# Exploring antibody replacements against a bacterial restriction endonuclease

The target is a bacterial restriction endonuclease: MSALRDRGIVRSSNNPVADYTETLVSRVLGLSLESQSQAGYDARGTDGTRYQIKGRRLTPHNKSTQLSALRNLALRPFDTLAAVVYATDLSVLYGALIPIEVVAELSRFSTHSNSHIFLFRRNVLEDSRVTDITAALSAP

The starting antibody Fv, numbered sequentially along each chain: VH: QVQLVQSGAEVKKPGSSVKVSCKAFGGTDRQIQLSWVRQAPGQGLEWMGRIKPYFGQINYAQKFQGRVTLIADKSTNTAYMELSSLRSEDTAVYYCAGIGIFSHSGGLDIWGQGTMVTVSS VL: DIQMTQSPSSLSASVGDRVTITCRASQGISKNVAWYQQKPEKAPKSLIYAASNLQSGVPSRFSGSGSGTDFTLTISSLQPEDFATYYCQQTKKNPGTFGGGTKVEIK

Predicted starting complex, target first:
């Protein structure tokens, strides 16, 4: 029942989840959201670090942890990926800060979509370069 | 812009403990991670451990597990490294070195000046 | 733990020489290598991160290369201020192990 009220019953796309994730991550980490749609990143930290922010909601019919496409990684469009996986009701299952070098190492390039495909599985949190932010995102 | 300033040199007896401080100054991001690295006289660099204070996460090198304790005081922007059961081979310069947790260069961008700890009877 | 084997342990070179220092990791670490310069009685200074990226303010005569297990720091034209000890560090796994160092002496 919570899925019907999660702002996306007619839209199962990532747009409402993306907006929610940008707001959540930016508030928790104190980031400034980027207003330009062509910037190649979504937010900045106070130290100037550029963030790409991606959220993925799992549903009974789609349990893939594939994040939306990552383009032009070789050009270093961001420094860090903030990624969040949610349950159907938008509760946080896990989240991480993932350096672009780790994103590039763990992703695969798809010639079909001309982009990198990154599966944000829970085992990504085992990499010592990755910062687990699950608890910070879940705090009241 | 960030600077790391460490406490002064110490002379210690074997079997005692030492606690070295590392205070961050200037433009400091609340979410800094700090590594502790030591260098015995004439020797190379040795990684001891790392603390991520905002997330409460600590990792120790196995060699120092059980003897080293890393501490952070977020209210004063100061980190501490405590090494117990000191031996003469613990005589070294101890460095704190950091990177903003959101700046993922993979390396240690900012280094404290070092703290000489001499362990002698 | 991942071991970093750095060579040579020391070298002597003249101003203007091309200097090459190598590190080998005991297992694959992709591009997770940093390079540091340390002058006598000073803290180390970061030169290179992620194998090939120059830190801000580092002269362009310094470059890094490599991926997998074999990594190289190159000084294309050695200057008097470049005599120092150089260290590599693997940054993939804890503990973030360092190479044994290379002392560069000016002849």
């Amino acid at each position: 029942m919570s899925a019907l009220r999660d702002r996306g019953i007619v839209r199962s796309s990532n747009n409402p989840v993306a907006d929610y994730t940008e707001t959540l991550v930016s508030r928790v980490l104190g980031l400034s959201l980027e207003s330009q749609s062509q910037a190649g990143y979504d937010a900045r930290g106070t130290d100037g670090t550029r963030y790409q922010i991606k959220g993925r909601r799992l549903t009974p019919h789609n349990k893939s942890t594939q994040l939306s496409a990552l383009r032009n990684l070789a050009l270093r469009p961001f420094d860090t990926l903030a990624a969040v996986v949610y349950a159907t009701d938008l509760s946080v299952l896990y989240g991480a800060l993932i350096p672009i070098e780790v994103v590039a190492e763990l992703s695969r390039f798809s010639t079909h979509s001309n982009s990198h495909i990154f599966l944000f599985r829970r085992n990504v949190l085992e990499d010592s370069r990755v910062t687990d932010i699950t608890a910070a995102l879940s705090a009241p | 812009q960030v600077q790391l300033v460490q406490s002064g040199a110490e002379v210690k007896k074997p079997g005692s403990s030492v606690k070295v401080s590392c205070k961050a100054f200037g433009g400091t991001d609340r979410q800094i991670q700090l590594s502790w690295v030591r260098q015995a006289p004439g020797q190379g660099l040795e990684w001891m451990g790392r603390i991520k204070p905002y997330f409460g996460q600590i990792n120790y090198a196995q060699k120092f597990q059980g003897r080293v304790t890393l501490i952070a005081d977020k209210s004063t922007n100061t980190a501490y490294m405590e090494l117990s059961s000191l031996r003469s081979e613990d005589t070294a310069v101890y460095y704190c070195a950091g990177i903003g947790i959101f700046s993922h260069s993979g390396g240690l961008d900012i280094w404290g000046q070092g703290t000489m700890v001499t362990v002698s009877s | 733990d991942i071991q970093m084997t750095q060579s040579p342990s020391s070298l002597s070179a003249s101003v203007g020489d091309r200097v090459t220092i190598t590190c080998r990791a005991s297992q694959g670490i992709s591009k997770n290598v940093a390079w540091y310069q340390q002058k006598p009685e000073k803290a180390p200074k970061s030169l290179i991160y992620a194998a090939s990226n120059l830190q801000s303010g580092v002269p362009s005569r310094f470059s890094g290369s490599g991926s997998g297990t074999d990594f190289t720091l190159t000084i294309s034209s050695l200057q008097p201020e470049d005599f120092a000890t150089y260290y590599c560090q693997q940054t993939k796994k804890n503990p973030g192990t360092f190479g044994g160092g290379t002392k560069v002496e000016i002849k």

All structures and binding outcomes described here come from computation, not from experimental measurement.

## Variant 1: heavy-chain Q57A

Heavy-chain Q57, in CDR-H2, hydrogen-bonds to the backbone of target D132. Trimming it to alanine is predicted to impair binding severely, and no reliable binding mode emerges. Alanine's methyl group cannot make that bond, which probably helps anchor the loop. The starting design remains the parent.

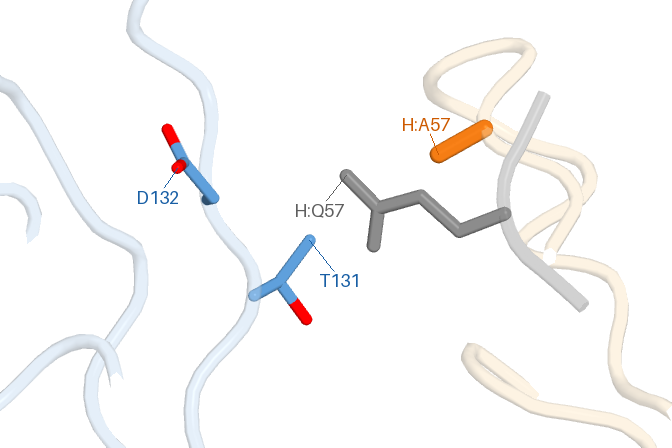
Heavy-chain Q57A near target T131 and D132, with the old side chain gray, the new one orange and target residues blue. Throughout, dashed lines are the polar contacts of just the one model drawn; some don't hold up in repeat predictions, and the text doesn't count them.

## Variant 2: heavy-chain F55Y and light-chain K92Y

Heavy-chain F55, in CDR-H2, rests against target T131, I133 and A136. Light-chain K92, in CDR-L3, forms a salt bridge with target E105, contacts R129 and hydrogen-bonds through its backbone to S128.

Two tyrosines here are predicted to diminish binding sharply, leaving the complex uncertain. A hydroxyl on a largely nonpolar patch or the lost salt bridge could be responsible, but their effects cannot be separated.

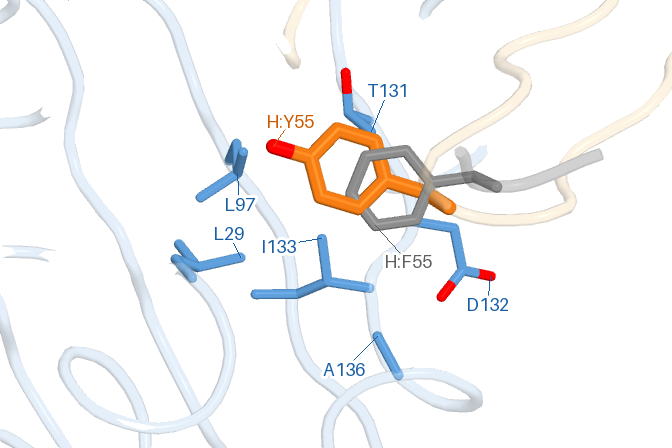
Heavy-chain F55Y with target L29, L97, T131, I133 and A136.

## Variant 3: heavy-chain H104L and light-chain N32D

Heavy-chain H104, in CDR-H3, lies against target P99, while light-chain N32, in CDR-L1, hydrogen-bonds to target E105 and R129. The pair of replacements is predicted to impair binding greatly. The new contacts are unresolved, though aspartate could repel E105 and leucine may fit P99 less well than a flat ring.

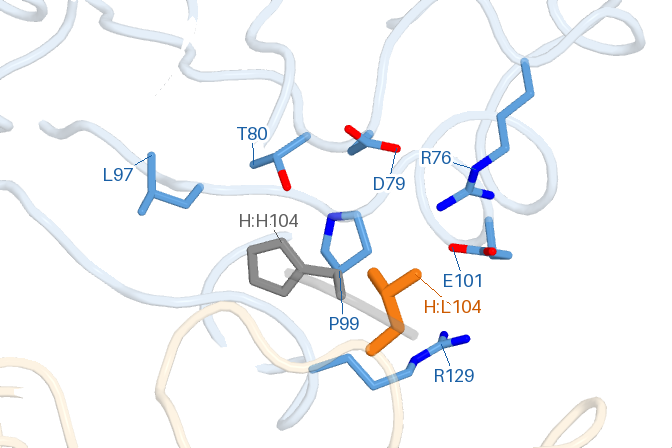
Heavy-chain H104L with target P99, E101 and R129.

## Variant 4: heavy-chain F55N and light-chain A50R

Asparagine replaces the heavy-chain F55 ring beside target I133, and arginine replaces light-chain A50, which touches target E101 from CDR-L2. Together they are predicted to diminish binding heavily, with no dependable docking. Arginine might pair with E101, but its bulk or the missing ring may outweigh any attraction.

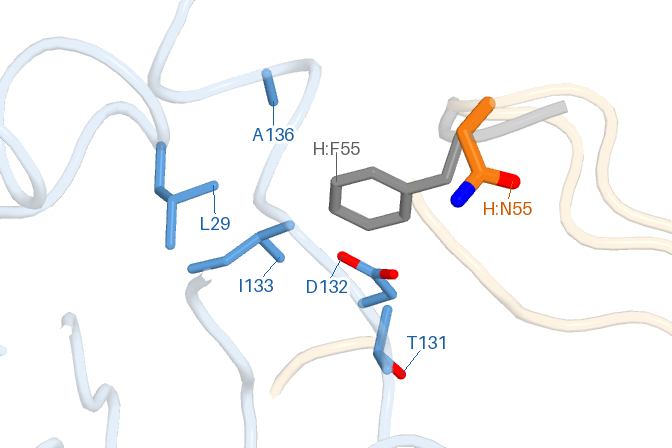
Heavy-chain F55N overlaid on the parent's pose, near target T131, I133 and A136.

## Variant 5: heavy-chain D29E and F55D

Heavy-chain D29, in CDR-H1, sits near the similarly charged target D47, and heavy-chain F55 covers the patch around target I133. This combination is predicted to impair binding severely, and the antibody finds no settled position. Glutamate retains the potential repulsion, while aspartate probably pays a penalty for shedding water against a nonpolar surface.

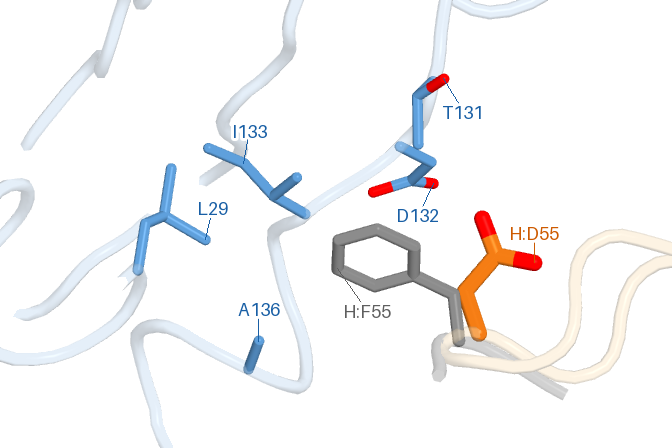
Heavy-chain F55D overlaid on the parent's pose, near target L29, I133 and A136.

## Variant 6: light-chain S30H

Light-chain S30, in CDR-L1, only grazes target E105. Histidine is predicted to leave binding essentially unchanged. Its ring settles against E105, heavy-chain K52 gains a hydrogen bond to the target V130 backbone, and heavy-chain Q57 leans on target D132. Extra contacts need not bring a net benefit, and the starting design stays the parent.

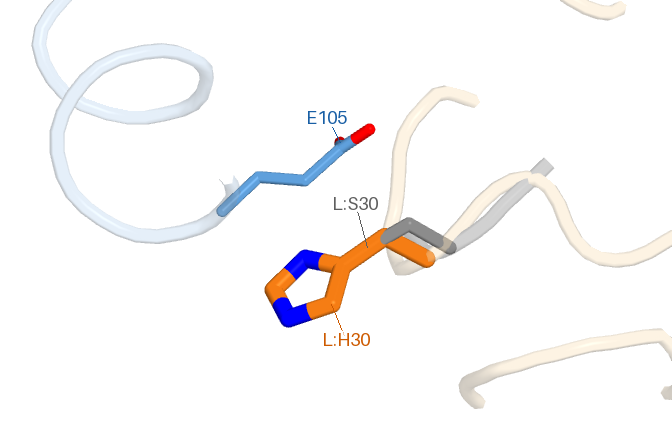
Light-chain S30H beside target E105.

## Variant 7: heavy-chain H104I

Heavy-chain H104, the neighbor of target P99, now changes alone. Isoleucine is predicted to diminish binding, and its placement is uncertain. With leucine also part of an unfavorable variant, histidine's flat shape or polarity may matter more here than hydrophobicity.

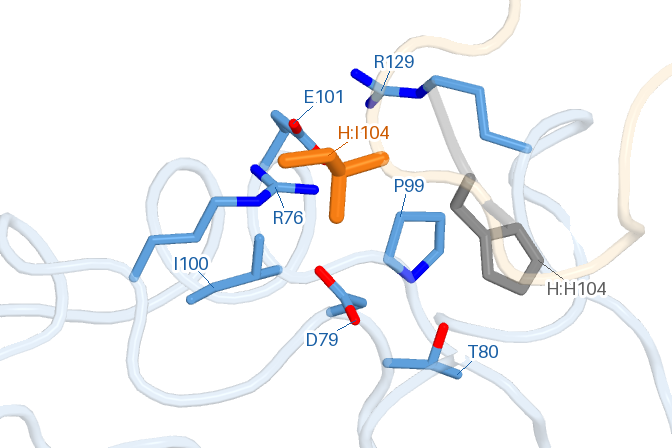
Heavy-chain H104I overlaid on the parent's pose, near target D79, P99 and E101.

## Variant 8: heavy-chain D29R and Q31M

In CDR-H1, heavy-chain D29 lies near target D47 and heavy-chain Q31 brushes target L29. Introducing arginine and methionine is predicted to impair binding greatly. Charge reversal beside D47 looks attractive on paper, and without a trustworthy model of the complex, the contacts cannot explain the loss.

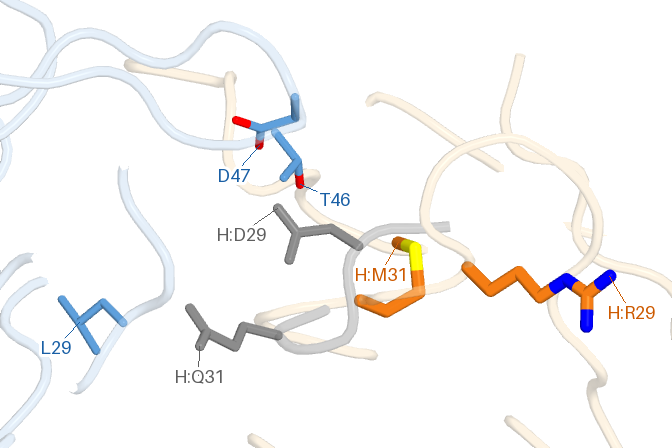
Heavy-chain D29R and Q31M overlaid on the parent's pose, with target L29, T46 and D47.

## Variant 9: heavy-chain D29N and K52G

Asparagine neutralizes heavy-chain D29 near target D47, and glycine replaces heavy-chain K52, a CDR-H2 residue that hydrogen-bonds to target T131. These replacements are predicted to diminish binding sharply and yield no convincing arrangement. Glycine removes the bonding side chain and may loosen the loop, although D29N could also contribute.

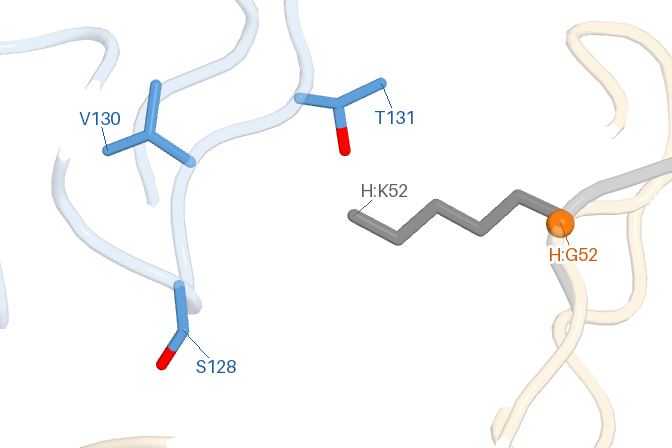
Heavy-chain K52G overlaid on the parent's pose, with target S128, V130 and T131.

## Variant 10: light-chain N94L

Light-chain N94, in CDR-L3, makes only glancing contact with target S128. Leucine is predicted to improve binding. It fits against S128, probably covering that surface without the cost of stripping water from an amide. This variant becomes the parent.

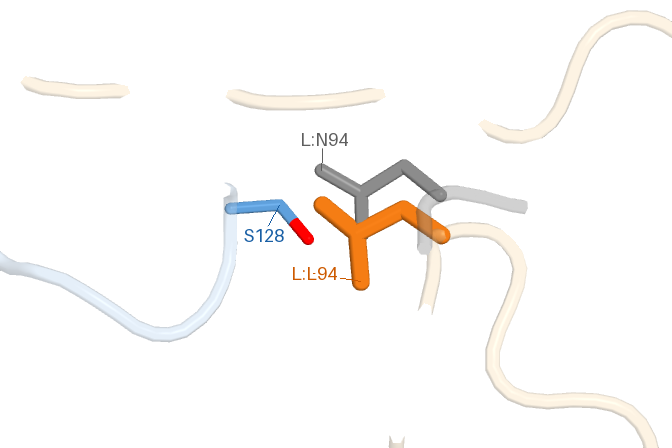
Light-chain N94L beside target S128.

## Variant 11: light-chain K93L

Next door, light-chain K93 also skims target S128. A leucine here is predicted to impair binding. It makes only faint contact with target E126 and S128, and the antibody shifts. Heavy-chain R30 and K52 gain hydrogen bonds to the target backbone, so the contacts do not readily explain the loss. Perhaps lysine's charge suits the acidic surroundings. The parent keeps K93.

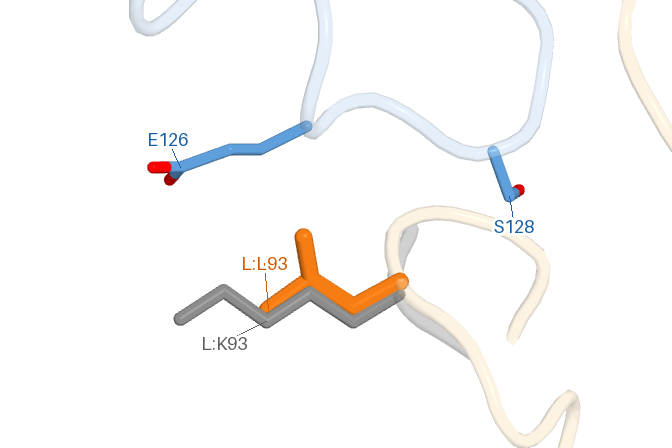
Light-chain K93L near target E126 and S128, with the parent overlaid on the new pose.

## Variant 12: heavy-chain F102E

In the current parent, heavy-chain F102 of CDR-H3 presses against target L97 and T131. Changing it to glutamate is predicted to diminish binding severely. The new residue finds no lasting partner, the antibody moves, and light-chain N32 loses its hydrogen bond to target E105. Gains elsewhere, including a salt bridge from light-chain K92 to target D127, apparently cannot make up for these losses. The parent stands.

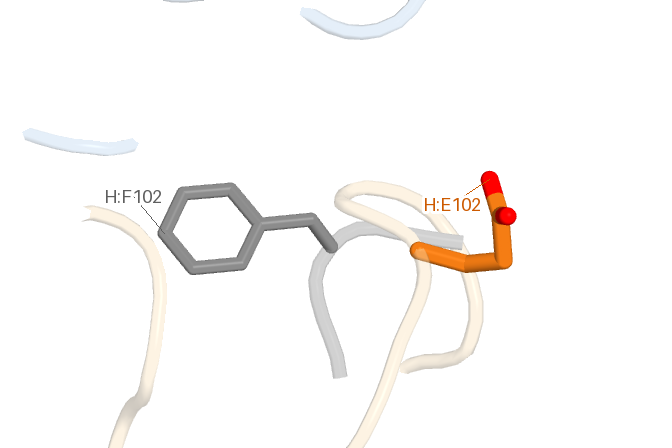
Heavy-chain F102E, with the parent overlaid on the new pose.

## Variant 13: heavy-chain I101R and light-chain K92Y

Heavy-chain I101, in CDR-H3, has no consistent target contact in this parent. Light-chain K92 forms a salt bridge with target E105 but also sits near the positive target R129.

The two replacements are predicted to boost binding greatly. Heavy-chain R101 lies against target T49, despite the like charge of target R44 nearby, and light-chain Y92 rests on target R129. Heavy-chain D29 gains a hydrogen bond to target Y51, while heavy-chain Q31 bonds to target T80 and contacts L97.

Tyrosine may relieve repulsion while offering R129 an aromatic surface, and the closer engagement of CDR-H1 probably helps. Neither replacement can take sole credit. K92Y also appears in unfavorable variant 2, so the accompanying changes seem to matter. Both replacements join N94L in the new parent.

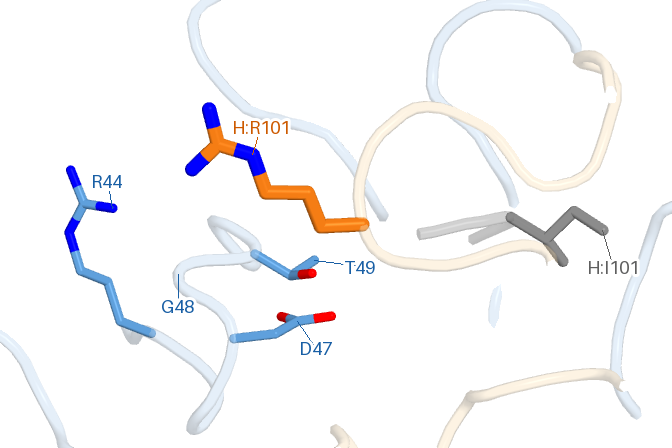
Heavy-chain I101R near target R44, D47, G48 and T49, with the earlier parent overlaid on the new pose.

## Variant 14: heavy-chain F102H and G106V

Heavy-chain F102 now hydrogen-bonds through its backbone to target R76, while heavy-chain G106, also in CDR-H3, has no stable partner. Histidine and valine together are predicted to impair binding. The histidine only grazes target R76 and D79, and the valine remains unengaged, although heavy-chain R30 gains a bond to the target R27 backbone. Either replacement might reshape the loop and disrupt the R76 bond. Neither is kept.

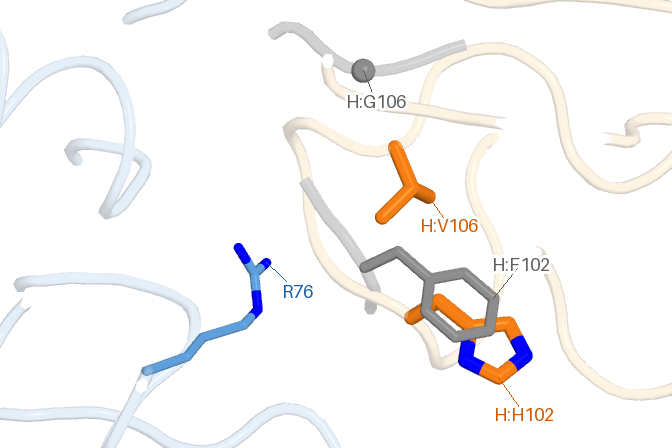
Heavy-chain F102H and G106V with target R76.

## The resulting design

Variant 13 is the best overall. It carries heavy-chain I101R with light-chain K92Y and N94L, which together are predicted to improve binding greatly over the start, with a confidently modelled interface.

Its sequence: VH: QVQLVQSGAEVKKPGSSVKVSCKAFGGTDRQIQLSWVRQAPGQGLEWMGRIKPYFGQINYAQKFQGRVTLIADKSTNTAYMELSSLRSEDTAVYYCAGIGRFSHSGGLDIWGQGTMVTVSS VL: DIQMTQSPSSLSASVGDRVTITCRASQGISKNVAWYQQKPEKAPKSLIYAASNLQSGVPSRFSGSGSGTDFTLTISSLQPEDFATYYCQQTYKLPGTFGGGTKVEIK

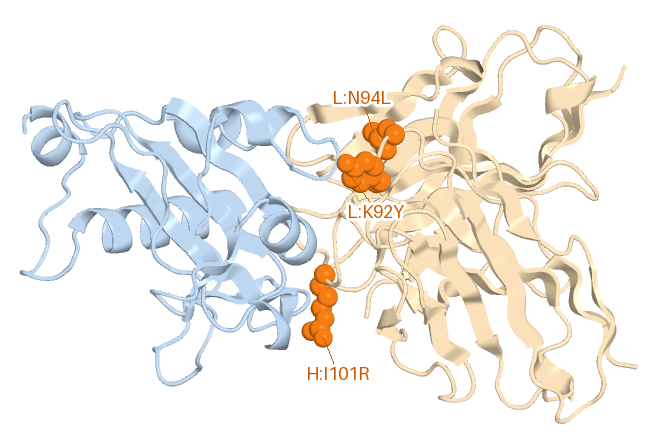
The whole final complex, with the target pale blue, the antibody pale orange and the replaced side chains as orange spheres.

## What this target wants from a binder

The predictions favor a nonpolar ring flanked by hydrogen bonds in CDR-H2. Heavy-chain F55 covers target L29, L97, T131, I133 and A136, while the long polar side chains of heavy-chain R50, K52 and Q57 bond to target S128, T131 and D132. In CDR-H1, polar heavy-chain D29 and Q31 engage target Y51 and T80. In CDR-H3, the favored set is heavy-chain R101 against target T49, phenylalanine at heavy-chain 102, and heavy-chain H104 against target P99.

The models also favor light-chain N32 as a neutral partner for target E105 and R129, and light-chain L94 against target S128. An aromatic light-chain Y92 suits target R129, at least alongside heavy-chain R101.

The predictions argue against alanine at heavy-chain 57, glutamate at heavy-chain 102, isoleucine at heavy-chain 104 and leucine at light-chain 93. More polar residues at heavy-chain 55 also look unfavorable, though that evidence comes only from paired replacements.